Nanobody mutations against sirohydrochlorin chelatase

A leucine at the end of a helix marks this site on sirohydrochlorin chelatase from Sessilibacter corallicola. Several residues of the starting nanobody gather around it, while CDR3 reaches across a neighbouring charged surface. All structures and changes in binding here come from computation, not experiment.

Target sequence, possibly a single domain: MSNPIHENAKCLLIMAHGSRAQQANDEFAAIVEKMKPLLASYQHVEAIFLELCEPSMKRAVEKNYQLGFRKFDIYPMFFNKGKHVGVDIPNQIDACLAEFKNTDIKQLDYFGSFDSFADSMVKHIEQQ

Starting nanobody, numbered sequentially: EVQLVESGGGLVQPGGSLRLSCAASGRTSNTYGMGWYRQAPGKGRELVAGIVVRSGGTGYADSVKGRFTISRDNAKNTLYLQMNSLRPEDTAVYYCAFIILLNPRYSGDYTIYWGQGTLVTVSS

Predicted structure:
Amino acid sequence: MSNPIHENAKCLLIMAHGSRAQQANDEFAAIVEKMKPLLASYQHVEAIFLELCEPSMKRAVEKNYQLGFRKFDIYPMFFNKGKHVGVDIPNQIDACLAEFKNTDIKQLDYFGSFDSFADSMVKHIEQQ
Amino acid sequence: EVQLVESGGGLVQPGGSLRLSCAASGRTSNTYGMGWYRQAPGKGRELVAGIVVRSGGTGYADSVKGRFTISRDNAKNTLYLQMNSLRPEDTAVYYCAFIILLNPRYSGDYTIYWGQGTLVTVSS
Repeated sequence: MSNPIHENAKCLLIMAHGSRAQQANDEFAAIVEKMKPLLASYQHVEAIFLELCEPSMKRAVEKNYQLGFRKFDIYPMFFNKGKHVGVDIPNQIDACLAEFKNTDIKQLDYFGSFDSFADSMVKHIEQQ
Repeated sequence: EVQLVESGGGLVQPGGSLRLSCAASGRTSNTYGMGWYRQAPGKGRELVAGIVVRSGGTGYADSVKGRFTISRDNAKNTLYLQMNSLRPEDTAVYYCAFIILLNPRYSGDYTIYWGQGTLVTVSS
């Protein structure tokens, strides 16, 4: 009797900038927790921060690498492309690829590039 | 503090099966994940399989995919490794590990606790 579905976990790391105001970091983490049960394509989902709060991308990748995770998607929760989306995040990905062998780390399109973003904001504003 | 006790190792012929258990006691409420590692003579310790507690996501070393299955019993705080189609190269001391978060709100700080190991020998 065997039911060996041996999935290699694909991990989604949802990145915020990070804030010295810990309440802001807590709020972001809570949003990610609400997203987890809705993200069927991923075996693990985790909030990470570019700076000012843990975990960083490196710490999150390291921790999950120790549990056998080798595939990571990075979702930047940023309104604009800017230096962070265009330079800083790719540099962190490159550093992780160099340190954690046999990993596949992909940067997804950032939040602000979402086509329906303006429509969603109009709905939210007009419901208040 | 966390204490880990492995069991289920032994001598088995190639093609056989074994089931390892790891019982955890102590402060385990902040467990992020658990894993099995192994160390063969003259080699470094290597990952075999891991599982994340909250998501249930699992990872396996390429050398054991399709043959080994990691699982847990949350109620008993016990980690298992089902090892099928065993090969002589699977011979090693097997260690369980628990990754415990120092701060349950933020997962950047953690400690890894190790068991003392259980020997698995695959030989005809």

The leucine is the target's Leu67. Each variant mutates the baseline, the best nanobody so far, and is compared with it.

V52L + Y106L is predicted to be neutral, and the baseline stays. In CDR2, Leu52 keeps valine's contact with target Phe69 but loses His44. In CDR3, Leu106 trades tyrosine's hydrogen bond to target Asp26 and contact with Cys53 for packing against Ala29, Ala30 and Glu33. Gains and losses may cancel.

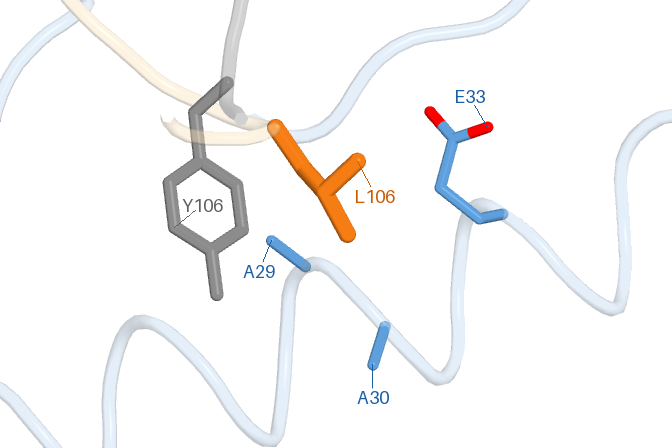
Y106L near target Ala29, Ala30 and Glu33, with the old side chain gray, the new one orange and target residues blue. Each close-up shows one of several predicted models, with close polar atoms joined by dashes; the discussion ignores those that don't recur across predictions.

S107T, in CDR3, scores level with the baseline and is not kept. Threonine retains serine's hydroxyl and its hydrogen bonds to target Glu46 and Lys63, and the extra methyl finds no new partner.

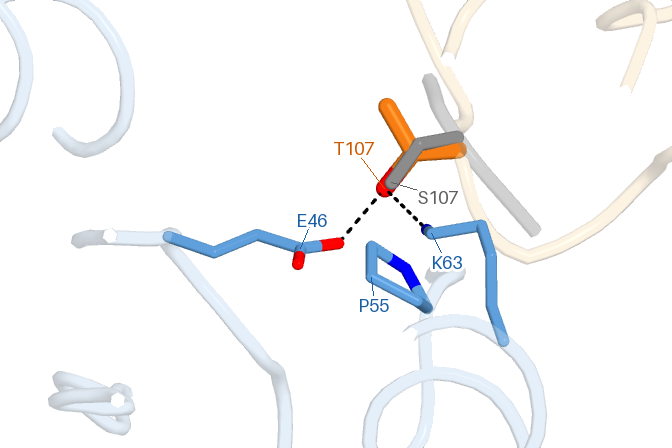
S107T beside target Glu46, Pro55 and Lys63.

P104R is expected to help and becomes the baseline. Neither side chain at this CDR3 position touches the target steadily, and the binder's Tyr106 loses target Cys53, so contacts do not explain the gain. Removing proline may free the loop's backbone.

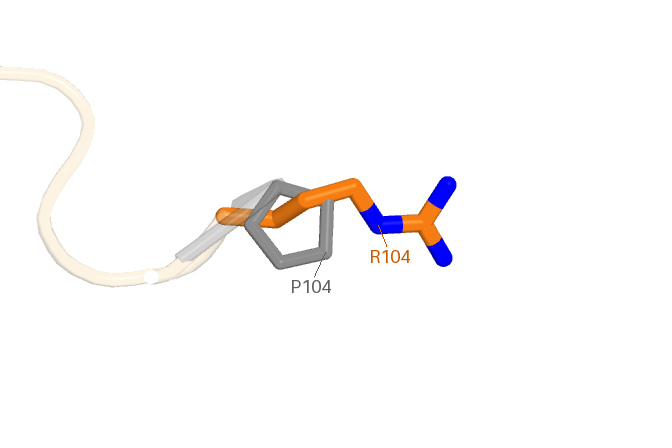
P104R, with no target residue close enough to draw.

Y32L + G50Y scores far below the baseline and is dropped. No reliable pose emerges. In CDR1, Tyr32 normally hydrogen-bonds to target His44, Glu46 and Asn64 and rests against Lys63 and Leu67, while Gly50 in CDR2 forms a backbone hydrogen bond with Leu67. Losing the first ring or crowding that close approach could be responsible.

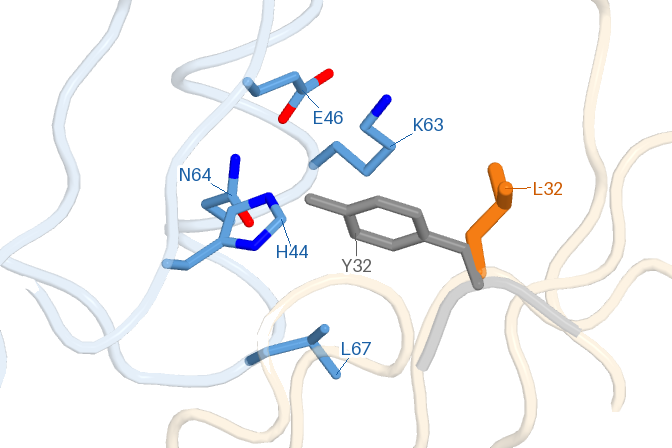
Y32L, overlaid on the earlier pose, among target His44, Glu46, Lys63, Asn64 and Leu67.

G35W + G50V is predicted to be strongly deleterious and is discarded. Gly35 in CDR1 grazes target Leu67, and Gly50 bonds to its backbone. The variant cannot be placed with confidence, perhaps because the added side chains fill the space Leu67 needs.

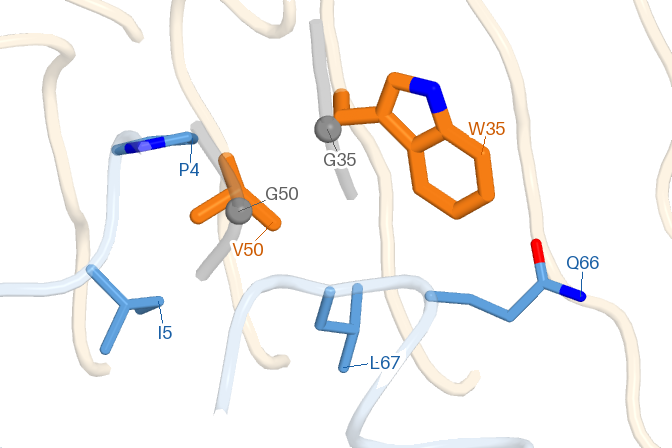
G35W + G50V near target Pro4, Ile5, Gln66 and Leu67.

G57Y + Y110F scores above the baseline and replaces it. In CDR2, Tyr57 packs against target Ala9, Gln43 and Phe69, where glycine made little contact. In CDR3, Phe110 gives up tyrosine's hydrogen bonds to target Glu62 and Gln66, lies against Arg59, Glu62 and Lys63, and bonds to Arg59 through its backbone. Both rings plausibly help by covering nonpolar surface, including the carbon stems of charged side chains. The pose also shifts, breaking the bond between binder Gly50 and target Leu67.

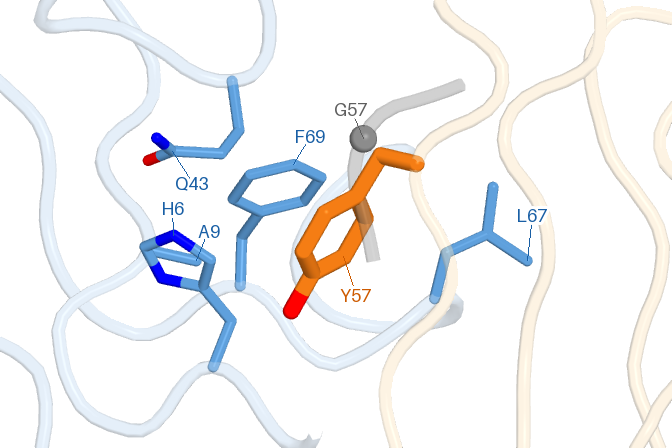
G57Y with target His6, Ala9, Gln43, Leu67 and Phe69.

With G33N + S107A, binding is expected to suffer badly, so neither is kept. Gly33 in CDR1 only brushes target Leu67, and Ser107 now sits loosely by Glu46, Glu54, Pro55 and Lys63. No dependable pose is found. Such light contacts explain little, though asparagine may crowd Leu67.

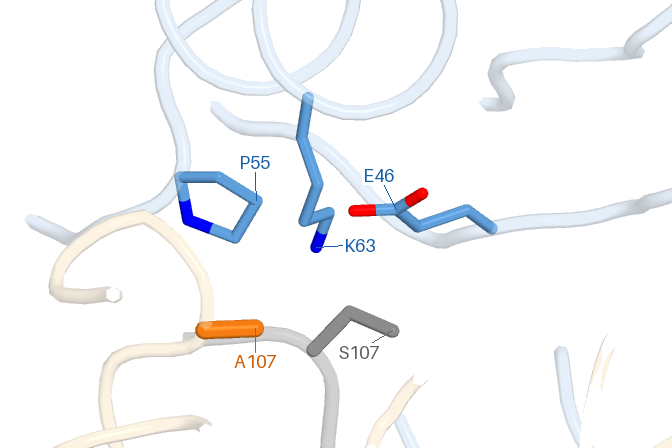
S107A near target Glu46, Pro55 and Lys63.

G108M + F110E falls far below the baseline and is set aside. Its pose is uncertain. Glutamate removes the ring from target Arg59, Glu62 and Lys63 and could repel Glu62. Methionine may also constrain CDR3 where Gly108 skims target Glu54, Pro55 and Lys63.

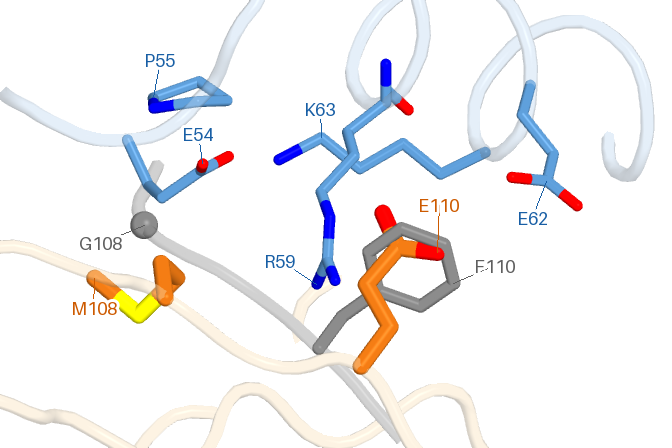
G108M + F110E with target Glu54, Pro55, Arg59, Glu62 and Lys63.

Y32E + V52A is expected to hurt greatly, leaving the baseline unchanged. Again the model settles on no pose. Glutamate would replace a well-packed ring with a negative charge beside target Glu46, and alanine may be too short to reach Phe69 as valine does.

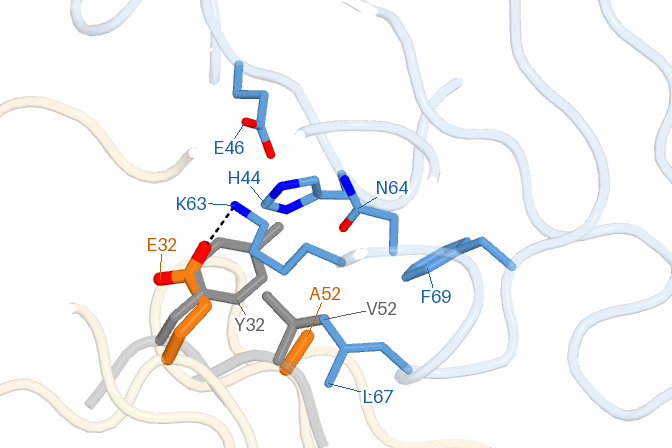
Y32E + V52A with target His44, Glu46, Lys63, Asn64, Leu67 and Phe69.

T58K + F110Y is predicted to be deleterious and is not adopted. In CDR2, Thr58 grazes target Asn3 and Pro4, and lysine grazes only Asn3. Tyr110 keeps phenylalanine's contacts and regains the hydrogen bond to target Glu62. The contacts leave the decline unexplained, but an extra hydrogen bond evidently guarantees no gain.

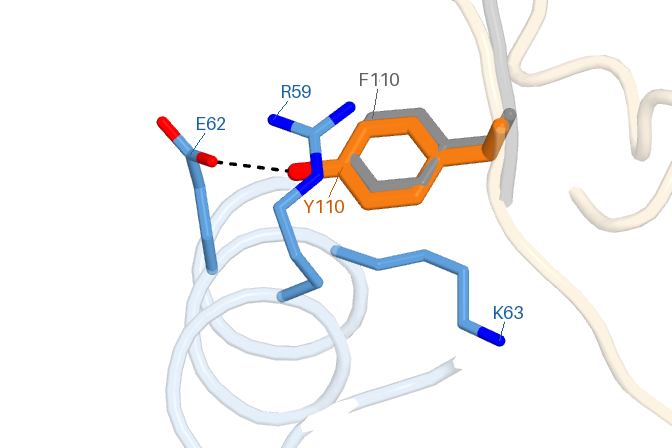
F110Y against target Arg59, Glu62 and Lys63.

T31I + S107F is predicted to be beneficial, and both mutations join the baseline. Position 31 in CDR1 has no steady target contact before or after. Phe107 replaces the loosely placed serine and packs against target Asp26, Ala29, Phe49 and Pro55. Covering this largely nonpolar patch is the likelier cause, although the mutations are not tested separately.

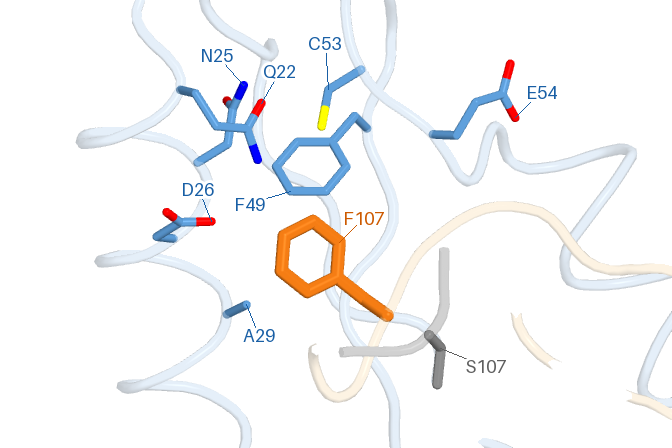
S107F among target Gln22, Asn25, Asp26, Ala29, Phe49, Cys53 and Glu54.

Y32R + F110S scores far below the baseline and is rejected. It has no convincing pose. Both rings flanking target Lys63 disappear together: arginine would bring like charge near that lysine, and serine is probably too small to cover Arg59 and Glu62.

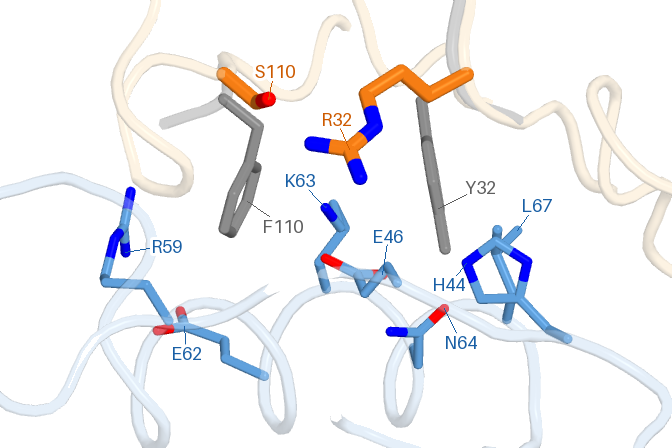
Y32R + F110S, overlaid on the earlier pose, with target His44, Glu46, Arg59, Glu62, Lys63, Asn64 and Leu67.

For Y106H + G108Y the prediction is strongly deleterious, and the baseline stands. His106 touches target Gln22 instead of Glu33, and Tyr108, despite its size, only skims Glu54 and Pro55. The binder's Phe107 leaves target Asp26, Ala29 and Phe49 for Glu54, suggesting that the loop is pulled off its nonpolar patch.

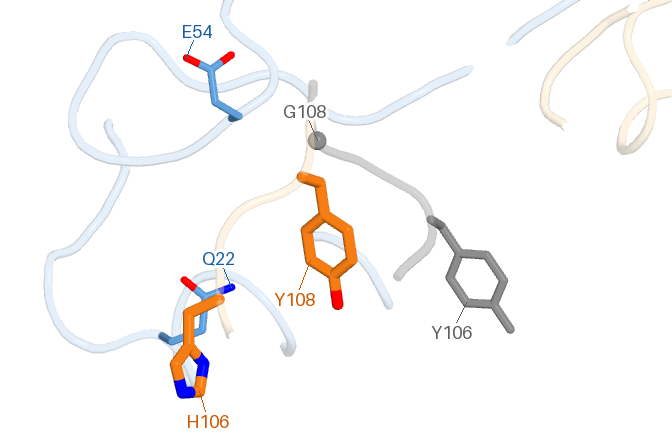
Y106H + G108Y near target Gln22 and Glu54, with the old binder overlaid on the new pose.

G59Q + R105G is expected to help and gives a new baseline. Where glycine grazed target Ile5 and His6, Gln59 in CDR2 packs against Ile5 and Gly68 and hydrogen-bonds to the Leu67 backbone. Gly105 surrenders arginine's salt bridge to target Asp26, and the binder's Val52 and Ser55 lose contacts with His44 and Gln43 respectively. The glutamine's contacts may outweigh these losses, or glycine may relax CDR3.

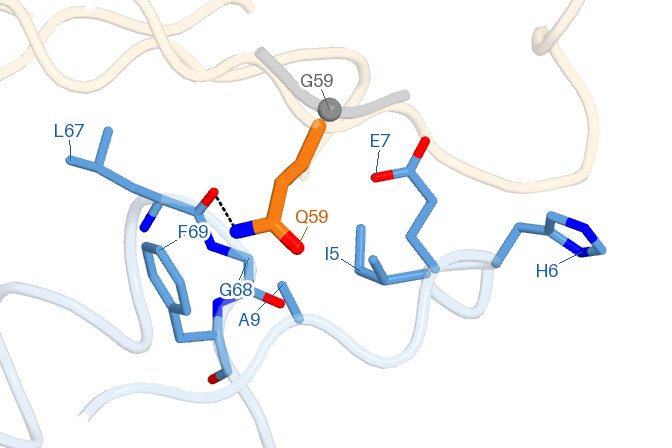
G59Q with target Ile5, His6, Glu7, Ala9, Leu67, Gly68 and Phe69.

Y32F is predicted to be neutral and is not carried forward. Phenylalanine loses the hydrogen bonds to target His44, Glu46 and Asn64 but still packs against His44, Lys63, Asn64 and Leu67. Elsewhere, binder Lys65 gains a hydrogen bond to target His6. The ring appears to matter more than its hydroxyl.

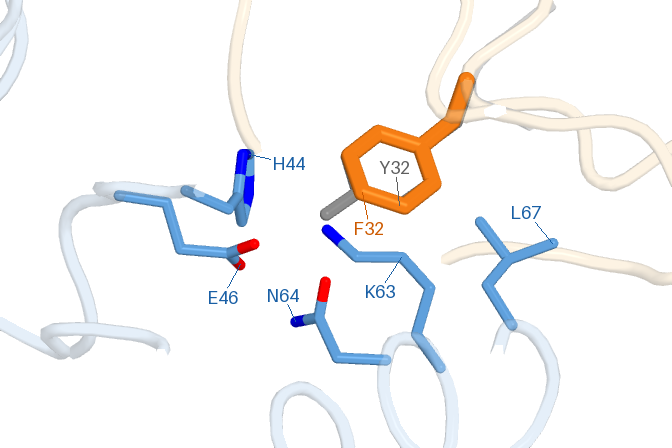
Y32F among target His44, Glu46, Lys63, Asn64 and Leu67.

The best design carries T31I + G57Y + G59Q + P104R + R105G + S107F + Y110F. It scores far above the starting nanobody and has a confidently predicted interface.

Final sequence: EVQLVESGGGLVQPGGSLRLSCAASGRTSNIYGMGWYRQAPGKGRELVAGIVVRSGYTQYADSVKGRFTISRDNAKNTLYLQMNSLRPEDTAVYYCAFIILLNRGYFGDFTIYWGQGTLVTVSS

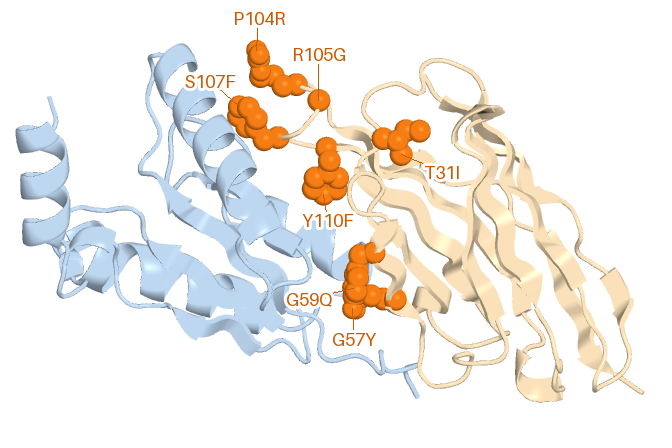
The final complex, with the target pale blue, the binder pale orange and the side chains that differ from the start as orange spheres.

The predictions favor a binder that surrounds target Leu67 and lays aromatic rings on the nearby surfaces. Binder position 32 suits tyrosine or phenylalanine between target His44, Lys63 and Leu67. The best design adds Tyr57 against target Ala9 and Phe69, Phe107 against Ala29, Phe49 and Pro55, and Phe110 along Arg59, Glu62 and Lys63. Its Gln59 supplies a polar group for the Leu67 backbone, while Leu47, Val52 and Ile99 provide aliphatic packing on Leu67 and Phe69. Binder Arg54 and Asp109 form salt bridges with target Glu33 and Arg59, but the bridge to Asp26 and the hydrogen bonds of Tyr32 appear dispensable.

The predictions disfavor nonaromatic residues at binder positions 32 and 110, and side chains in place of glycines 33, 35, 50 and 108. These warnings all come from paired mutations, so the share of each position remains uncertain.